Researcher: The target, an HPt domain-containing protein from Bacteroidota, has this sequence: MVDRNNFRETYQIFDQDVIIEIINIYIDEYPEKLEKLARNIQERDLKSLRFNVHNLKGVLSNFSAPEAFEMIRNFEKMVVDLLEGNIQDLDETVFENQLSEIKTAVIKVGEELKTIKQEMEKGEFNFHPNG

The starting nanobody, numbered sequentially along its chain, is: QVQLVESGGGLVQAGGSLRLSCAASGSTLSDSDLGWYRQAPGKERELVAAIIPLAGKTYYADSVKGRFTISRDNAKNTVYLQMNSLKPEDTAVYYCAAVIHELFKSYWGQGTQVTVSS

Folding the sequences together gives this model.
């Protein structure tokens, strides 16, 4: 999920402590963000769903995970299309299936970031690779 | 086409002030990680200041803390570096950098020269 080379390139301009801090924010916060999406779907609260999926997309965009980002972007487009009347009806099963895929991807990004964080703490992940 | 253009460099006496600007086109900076770097002759490029929106924080090199302030004006799509109490050791080419998260890519400006005379 996480493109390690892109992550290294993106964050080579920042101190390691800063990068560890943003990783901790993601790991600490994503479970509640996923729970909010599930609740918004259960309650059919599309306005809150749009807000919370947009928020998750914004947070995830920081971590060089284009596949996971695209899943969330596509889900957001679907919610927006429903709210704007561009799509009249969607099967609740489609929402549930897409949320399940997003949960799996978000968790996997979290596990990969934990690994990167551990490597950084051991001096094994170099943001300024030798040429 | 994301472009970053620095301005505001020049010659200033020690103890003086300058304000650098970095205007972006082709993308908005509102959610971007933003940084100012500098490179003095014969030295490696070093981070001076950064804004990290996810962390809700600004960051500074120890050598500039209390003298330099990074800020952003979203309406003008511009990031600033206010440089006060300038010293000869601040003499360098200053570069603006931005990470555009949704493009998974970082961008650099061309640089602006700052020269602090003693």
């Amino acid at each position: 999920m996480v493109d390690r080379n892109n992550f290294r390139e993106t964050y080579q301009i920042f101190d390691q402590d800063v990068i560890i801090e943003i990783i901790n924010i993601y790991i600490d916060e994503y479970p509640e963000k996923l729970e909010k999406l599930a609740r918004n779907i259960q309650e059919r609260d599309l306005k809150s769903l749009r807000f919370n999926v947009h928020n998750l997309k914004g947070v995830l965009s920081n971590f060089s995970a284009p596949e996971a980002f695209e899943m969330i972007r596509n889900f957001e487009k679907m919610v927006v299309d429903l709210l704007e009347g561009n799509i009249q009806d969607l099967d609740e099963t489609v929402f549930e299936n897409q949320l399940s895929e997003i949960k799996t991807a978000v968790i996997k990004v979290g596990e990969e970031l934990k690994t990167i964080k551990q490597e950084m703490e051991k001096g094994e992940f170099n943001f300024h690779p030798n040429g | 086409q994301v472009q970053l253009v620095e301005s505001g460099g020049g010659l200033v006496q020690a103890g003086g002030s300058l304000r650098l600007s970095c205007a972006a086109s082709g993308s908005t900076l509102s959610d971007s990680d933003l940084g100012w770097y500098r490179q003095a002759p014969g030295k490696e490029r070093e981070l001076v200041a950064a804004i990290i929106p996810l962390a809700g924080k600004t960051y500074y090199a120890d050598s500039v803390k209390g003298r330099f302030t990074i800020s952003r004006d979203n309406a003008k799509n511009t990031v600033y570096l206010q440089m006060n109490s300038l010293k000869p050791e601040d003499t360098a080419v200053y570069y603006c950098a931005a990470v555009i998260h949704e493009l998974f890519k970082s961008y650099w400006g061309q640089g602006t020269q700052v020269t602090v005379s003693s």

Where do they meet?

Modeller: On a largely helical surface of the target. The binder's CDR2 covers target Phe14, Val18, Glu21, Ile22 and Ile25. CDR3 reaches target Asn6, Thr10 and the stretch from Ser61 to Phe69, while framework Tyr37 and Trp108 rest against target Ile13. Every structure here is computed, and every binding verdict comes from a predicted interface score, not a measurement.

Researcher: What happens if the binder's CDR2 takes Leu54 to Gln and Tyr59 to Val?

Modeller: Predicted binding is greatly reduced, and the mutant cannot be placed reliably. Leu54 normally nestles among target Ile22, Ile25, Val59, Asn62 and Phe63, a mostly oily pocket that probably suits glutamine poorly. Valine also lacks the hydroxyl that binder Tyr59 offers target Glu21.

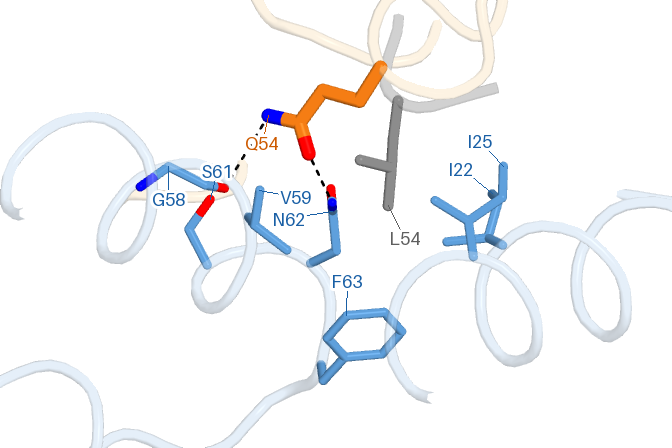
Leu54 to Gln near target Ile22, Ile25 and Phe63, with the old side chain gray, the new one orange and target residues blue. These views use one predicted model apiece and draw its polar contacts as dashes; the text counts only contacts that most of the models share.

Researcher: And Ile52 to Gln in CDR2, with Ala97 to Phe in CDR3?

Modeller: The calculation strongly disfavors them and finds no dependable pose. Ile52 lies against target Phe14 and Val18, where an amide may be costly to bury. Ala97 only grazes target Ile13, but a ring there could cause crowding.

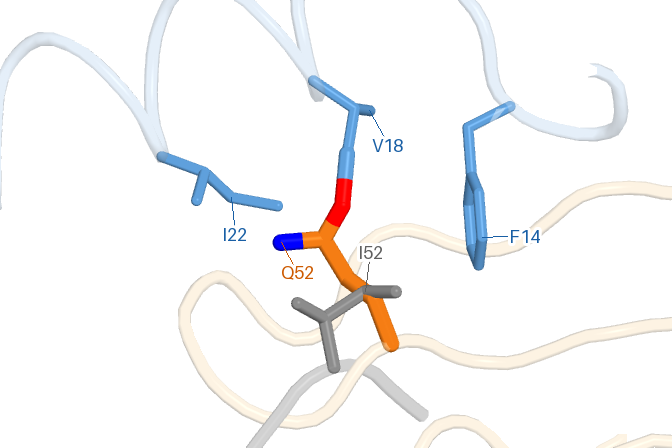
Ile52 to Gln beside target Phe14, Val18 and Ile22.

Researcher: What about Ile52 to Val with Val99 to Ile?

Modeller: This mutant scores above the start and becomes the working design. Val52 keeps target Phe14 and Val18. In CDR3, Val99 meets only target Thr10, whereas the longer Ile99 also reaches Tyr11, Ile13 and Phe14. That added hydrophobic contact is a plausible cause, though the swaps come together.

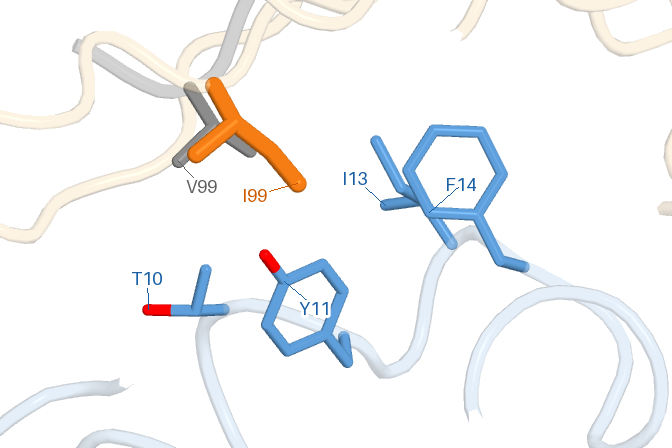
Val99 to Ile among target Thr10, Tyr11, Ile13 and Phe14.

Researcher: Suppose we add Asp31 to Thr in CDR1 and Ala55 to Val in CDR2.

Modeller: The predicted effect is negative, so neither stays. Position 31 is off the interface. Val55 presses on target Glu21 and Ile22, which alanine only brushes, but binder Ala50, Val52 and Leu54 lose target Phe14, Val18 and Ile22, respectively. Val52 picks up Ile22, and this reshuffling doesn't clearly explain the drop.

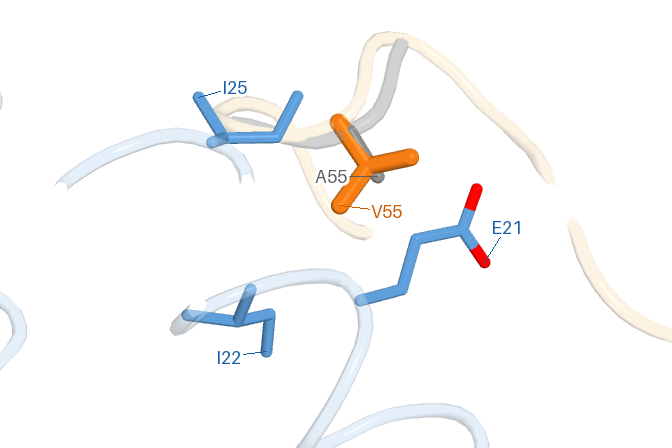
Ala55 to Val facing target Glu21, Ile22 and Ile25.

Researcher: How do Asp33 to Phe, Leu54 to Ser and Tyr59 to Phe fare?

Modeller: They score far below the working design, with no trustworthy complex. Serine would leave Leu54's pocket underfilled, and Phe59 cannot hydrogen-bond to target Glu21. CDR1's Asp33 already touches target Phe14, so a ring might be cramped there. Any of these could contribute.

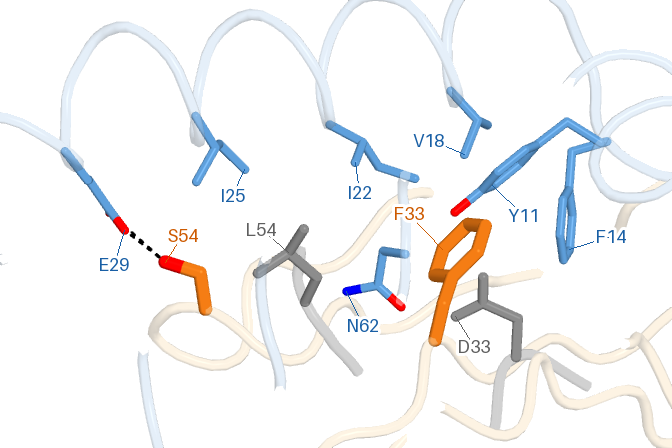
Leu54 to Ser and Asp33 to Phe, with target Phe14, Ile22 and Ile25.

Researcher: And Ala55 to Leu, Lys57 to Pro and Tyr59 to Trp, all in CDR2?

Modeller: They are predicted to be harmful and are dropped. Leu55 gains contact with target Glu21 and Ile22, but Lys57's salt bridge and Tyr59's hydrogen bond to that glutamate both vanish. Trp59 merely skims target Asp15. Leaving the charge without those partners probably costs more than leucine adds.

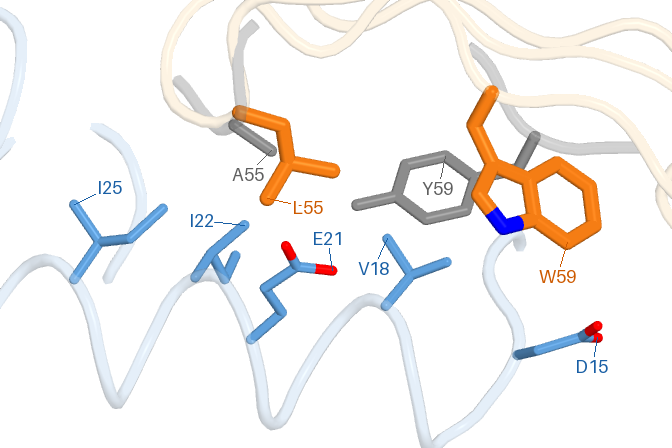
Ala55 to Leu and Tyr59 to Trp near target Asp15, Glu21 and Ile22.

Researcher: What of Ser32 to Ala, Ala55 to Pro, Gly56 to Arg and Ser106 to Leu?

Modeller: Predicted binding is reduced, and the working design stands. Positions 32 and 56 stay clear of the target. In CDR3, Leu106 lies against target Thr10, Gln12 and Ile13, where serine offers little. Pro55 meets target Ile25, but binder Leu54 slips off Ile22 and Ile25, so proline may be distorting CDR2.

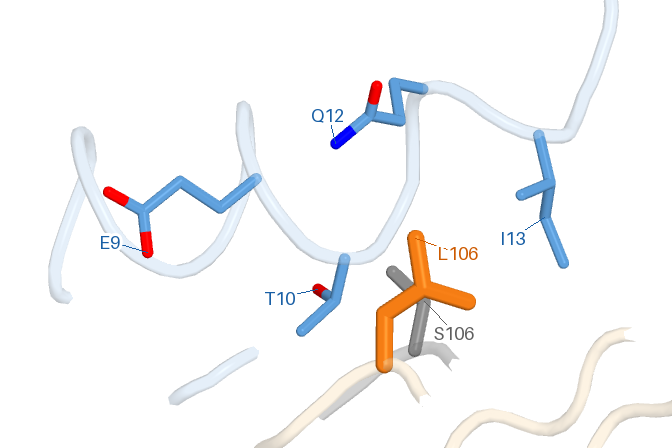
Ser106 to Leu beside target Thr10, Gln12 and Ile13.

Researcher: Take Ala55 to Arg, Tyr59 to Asp, Ile99 to Phe and Phe104 to Pro.

Modeller: The predicted effect is strongly negative, and the binding geometry becomes uncertain. Asp59 would put negative charge near target Glu21, while Arg55 and Phe99 add bulk. Pro104 gives up the CDR3 ring that covers target Ser64, Ala65, Pro66 and Phe69, and lacks a backbone NH for hydrogen bonding. The causes can't be separated.

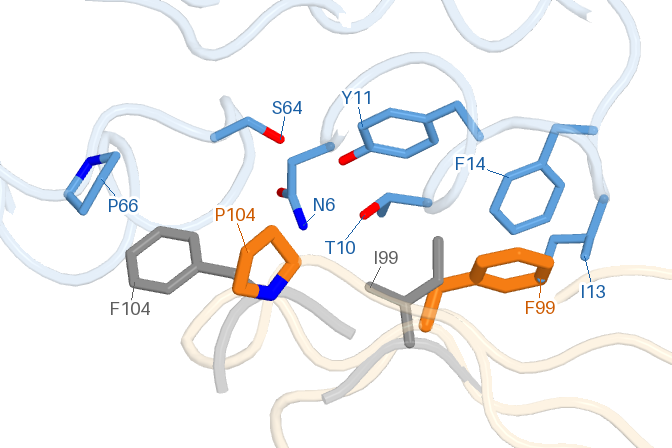
Phe104 to Pro and Ile99 to Phe, laid onto the working design's pose near target Asn6, Phe14 and Pro66.

Researcher: What about Leu34 to Gln, Val52 to Phe, Phe104 to Gln and Ser106 to Asn?

Modeller: That mutant scores far below the working design, despite new hydrogen bonds from Gln104 to target Thr10 and Ser64, and from Asn106 to the Glu9 and Thr10 backbone. Gln34 hardly reaches target Phe14. Position 104 loses target Ala65, Pro66 and Phe69, and as Phe52 reaches Ile22, binder Leu54 leaves much of its pocket. The polar gains apparently cannot repay the lost hydrophobic burial.

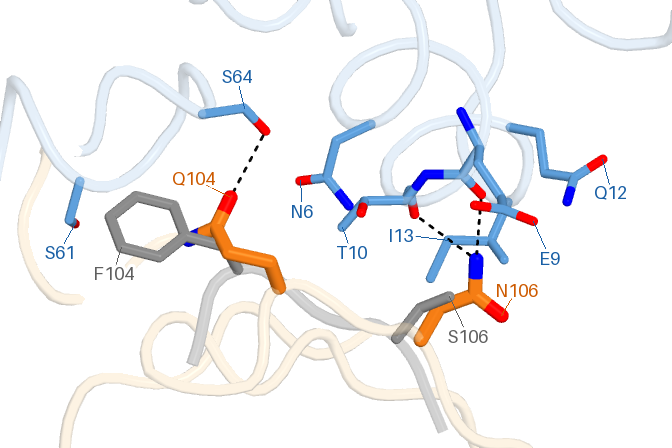
Phe104 to Gln and Ser106 to Asn near target Glu9, Thr10 and Ser64.

Researcher: And Asp33 to Leu, Leu34 to Val and Ile99 to Thr?

Modeller: The calculation disfavors them. Leu33 spreads from target Phe14 onto Tyr11, Val18 and Ile22, with Val34 just brushing Phe14. But the pose shifts, and both Thr99 and framework Tyr37 lose target Ile13. The new contacts seem to displace existing ones.

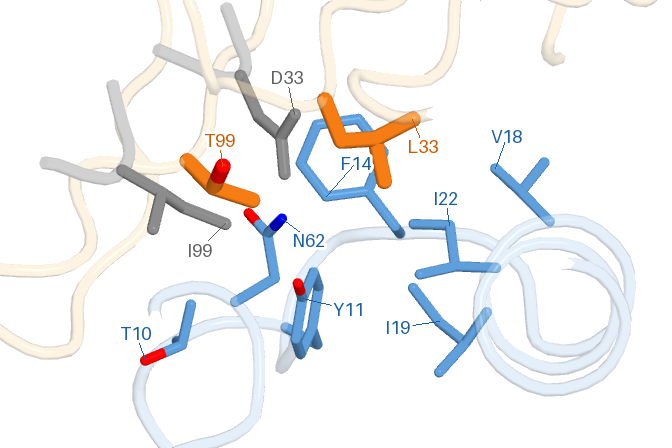
Ile99 to Thr and Asp33 to Leu near target Tyr11, Phe14 and Val18.

Researcher: How about Ala50 to Ser, Lys57 to Arg, Tyr59 to Leu and Ser106 to Thr?

Modeller: Predicted binding is essentially unchanged, and the working design stays. Ser50 keeps target Phe14, and Leu59 keeps Val18 without the hydrogen bond to Glu21. Arg57 forms salt bridges with target Asp17 and Glu21, and Thr106 bonds to the Thr10 backbone, perhaps compensating. So tyrosine at 59 is replaceable in this company.

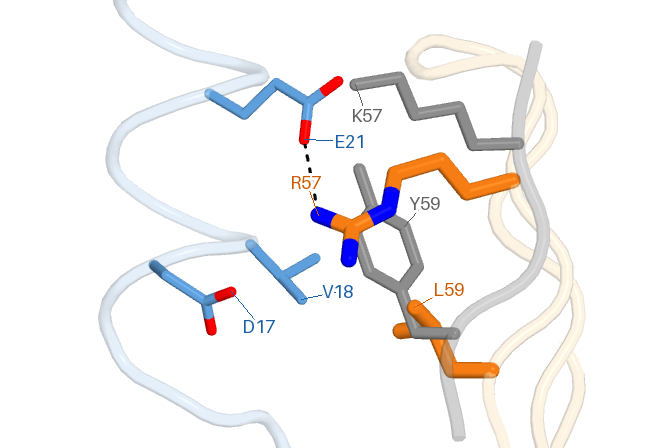
Lys57 to Arg and Tyr59 to Leu facing target Asp17, Val18 and Glu21.

Researcher: What do Leu34 to Val, Ala55 to Val and Ser106 to Leu do together?

Modeller: They are predicted to be helpful, giving a new working design. Val34 is off the interface, Val55 fits against target Glu21, Ile22 and Ile25, and Leu106 covers target Gln12 and Ile13. Extra nonpolar coverage may outweigh losses nearby, such as Ile99's contact with target Phe14. Yet each swap also appears in a lower-scoring mutant, so context evidently matters.

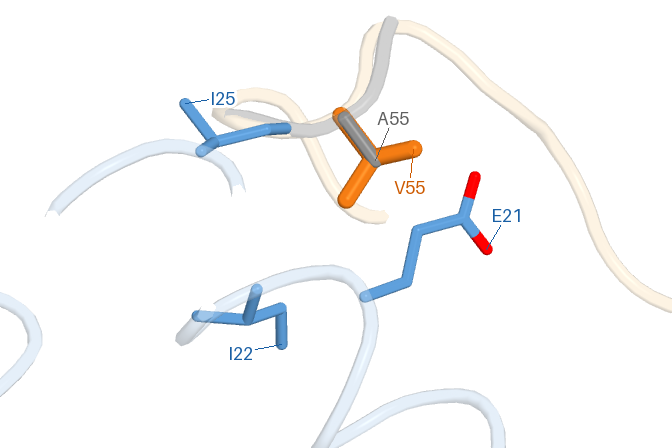
Ala55 to Val against target Glu21, Ile22 and Ile25.

Researcher: Then Asp31 to Thr, Ser32 to Ala and Gly56 to Arg?

Modeller: The calculation rates them harmless, without a gain, so they aren't kept. None of these positions touches the target consistently, before or after, which fits the result.

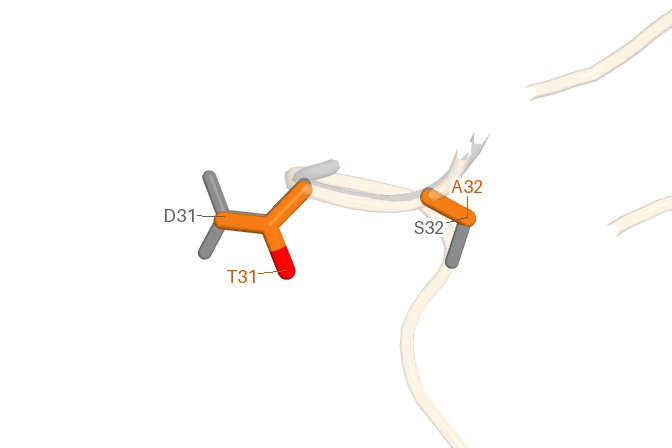
Asp31 to Thr and Ser32 to Ala, with no target residue close enough to draw.

Researcher: And Phe104 to Val with Leu106 to Glu?

Modeller: Predicted binding falls sharply, and no convincing arrangement emerges. Valine is probably too short to replace the ring over target Pro66 and Phe69. Glutamate puts a charge where leucine covers target Ile13, and might also be repelled by target Glu9.

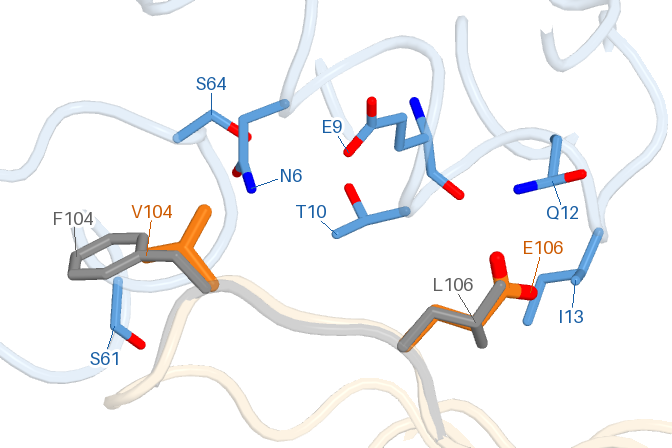
Phe104 to Val and Leu106 to Glu, laid onto the working design's pose near target Glu9, Ile13 and Ser64.

Researcher: What about Ser32 to Ala, Ala50 to Thr, Pro53 to Val and Gly56 to Arg?

Modeller: Predicted binding is improved, and this becomes the working design. Of the four, only Thr50 touches the target, at Phe14, as alanine does. Elsewhere, binder Val52 regains target Val18 and Ile99 regains Phe14. Replacing the rigid proline may let CDR2 settle differently, but no mutant isolates that swap.

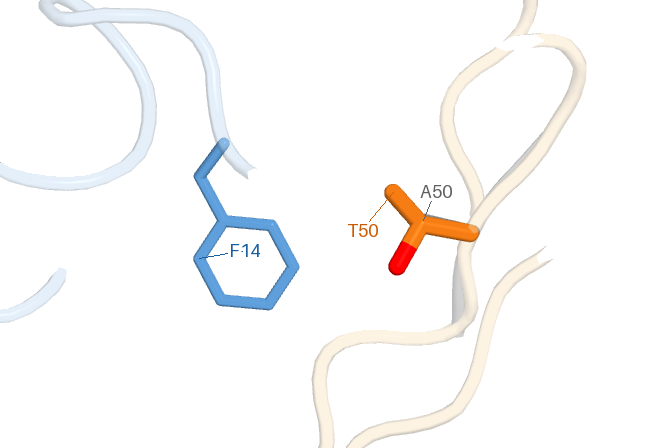
Ala50 to Thr beside target Phe14.

Researcher: Suppose we make Tyr59 to Arg, Phe104 to Leu and Lys105 to Arg.

Modeller: The calculation comes down heavily against them. Arg59 trades the hydrogen bond to target Glu21 for a salt bridge to Asp17, and position 105 remains peripheral. Leu104 keeps target Ser61 and Pro66 but loses Ser64, Ala65 and Phe69. Binder Leu54 also loses target Val59 and Phe63, and binder His101 its hydrogen bond to Asn62, suggesting that this whole side loosens.

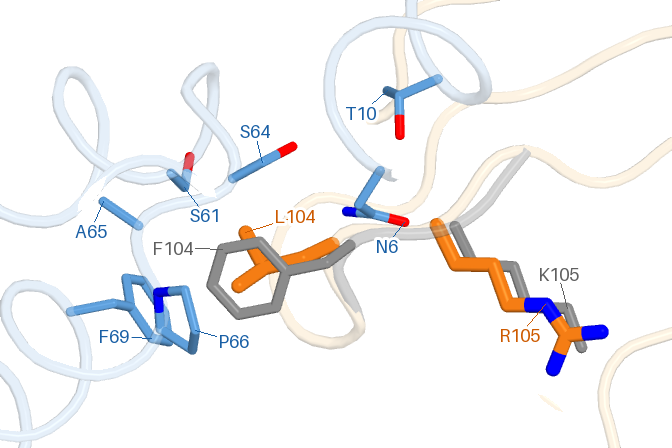
Phe104 to Leu and Lys105 to Arg near target Thr10, Pro66 and Phe69.

Researcher: And Asp31 to Thr, Thr50 to Ala and Val55 to Ala?

Modeller: The mutant scores about level with the working design, which stays. Thr31 is off the interface and Ala50 still meets target Phe14. Ala55 only skims target Glu21, Ile22 and Ile25, but binder Leu54 recovers Ile22. Neither Thr50 nor Val55 looks essential here.

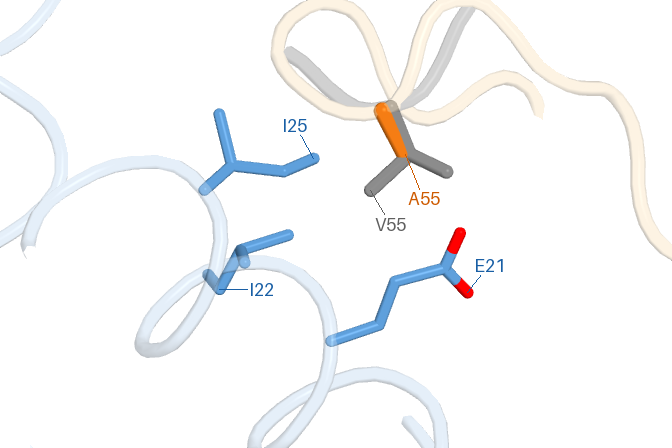
Val55 to Ala beside target Glu21, Ile22 and Ile25.

Researcher: Which design is best overall?

Modeller: The working design, carrying Ala32, Val34, Thr50, Val52, Val53, Val55, Arg56, Ile99 and Leu106. It scores far above the start, with a confidently predicted interface. Its sequence is: QVQLVESGGGLVQAGGSLRLSCAASGSTLSDADVGWYRQAPGKERELVATIVVLVRKTYYADSVKGRFTISRDNAKNTVYLQMNSLKPEDTAVYYCAAIIHELFKLYWGQGTQVTVSS

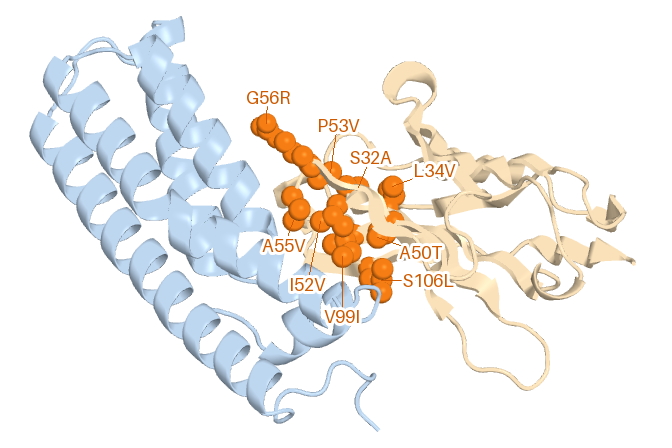
The final complex, with the target pale blue, the binder pale orange and side chains that differ from the start as orange spheres.

Researcher: So what does this target want from a binder?

Modeller: The predictions favor well-fitted hydrophobic side chains: Leu54 in the pocket of target Ile25, Val59 and Phe63, and Phe104 over target Pro66 and Phe69. Every mutant replacing either scores far lower, though always alongside other swaps. They also favor compact Val52 and Ile99 around target Phe14, with Tyr37, Leu106 and Trp108 around target Ile13.

For polar contacts, they favor a positive side chain at binder position 57 for target Glu21, supported by Tyr59, and the best design keeps His101's hydrogen bond to target Asn62. Small residues suffice at binder positions 50 and 55. The calculation argues against polar or smaller replacements at 54 and 104, leaving target Glu21 unpartnered, and adding bulk that pushes neighbors off their contacts.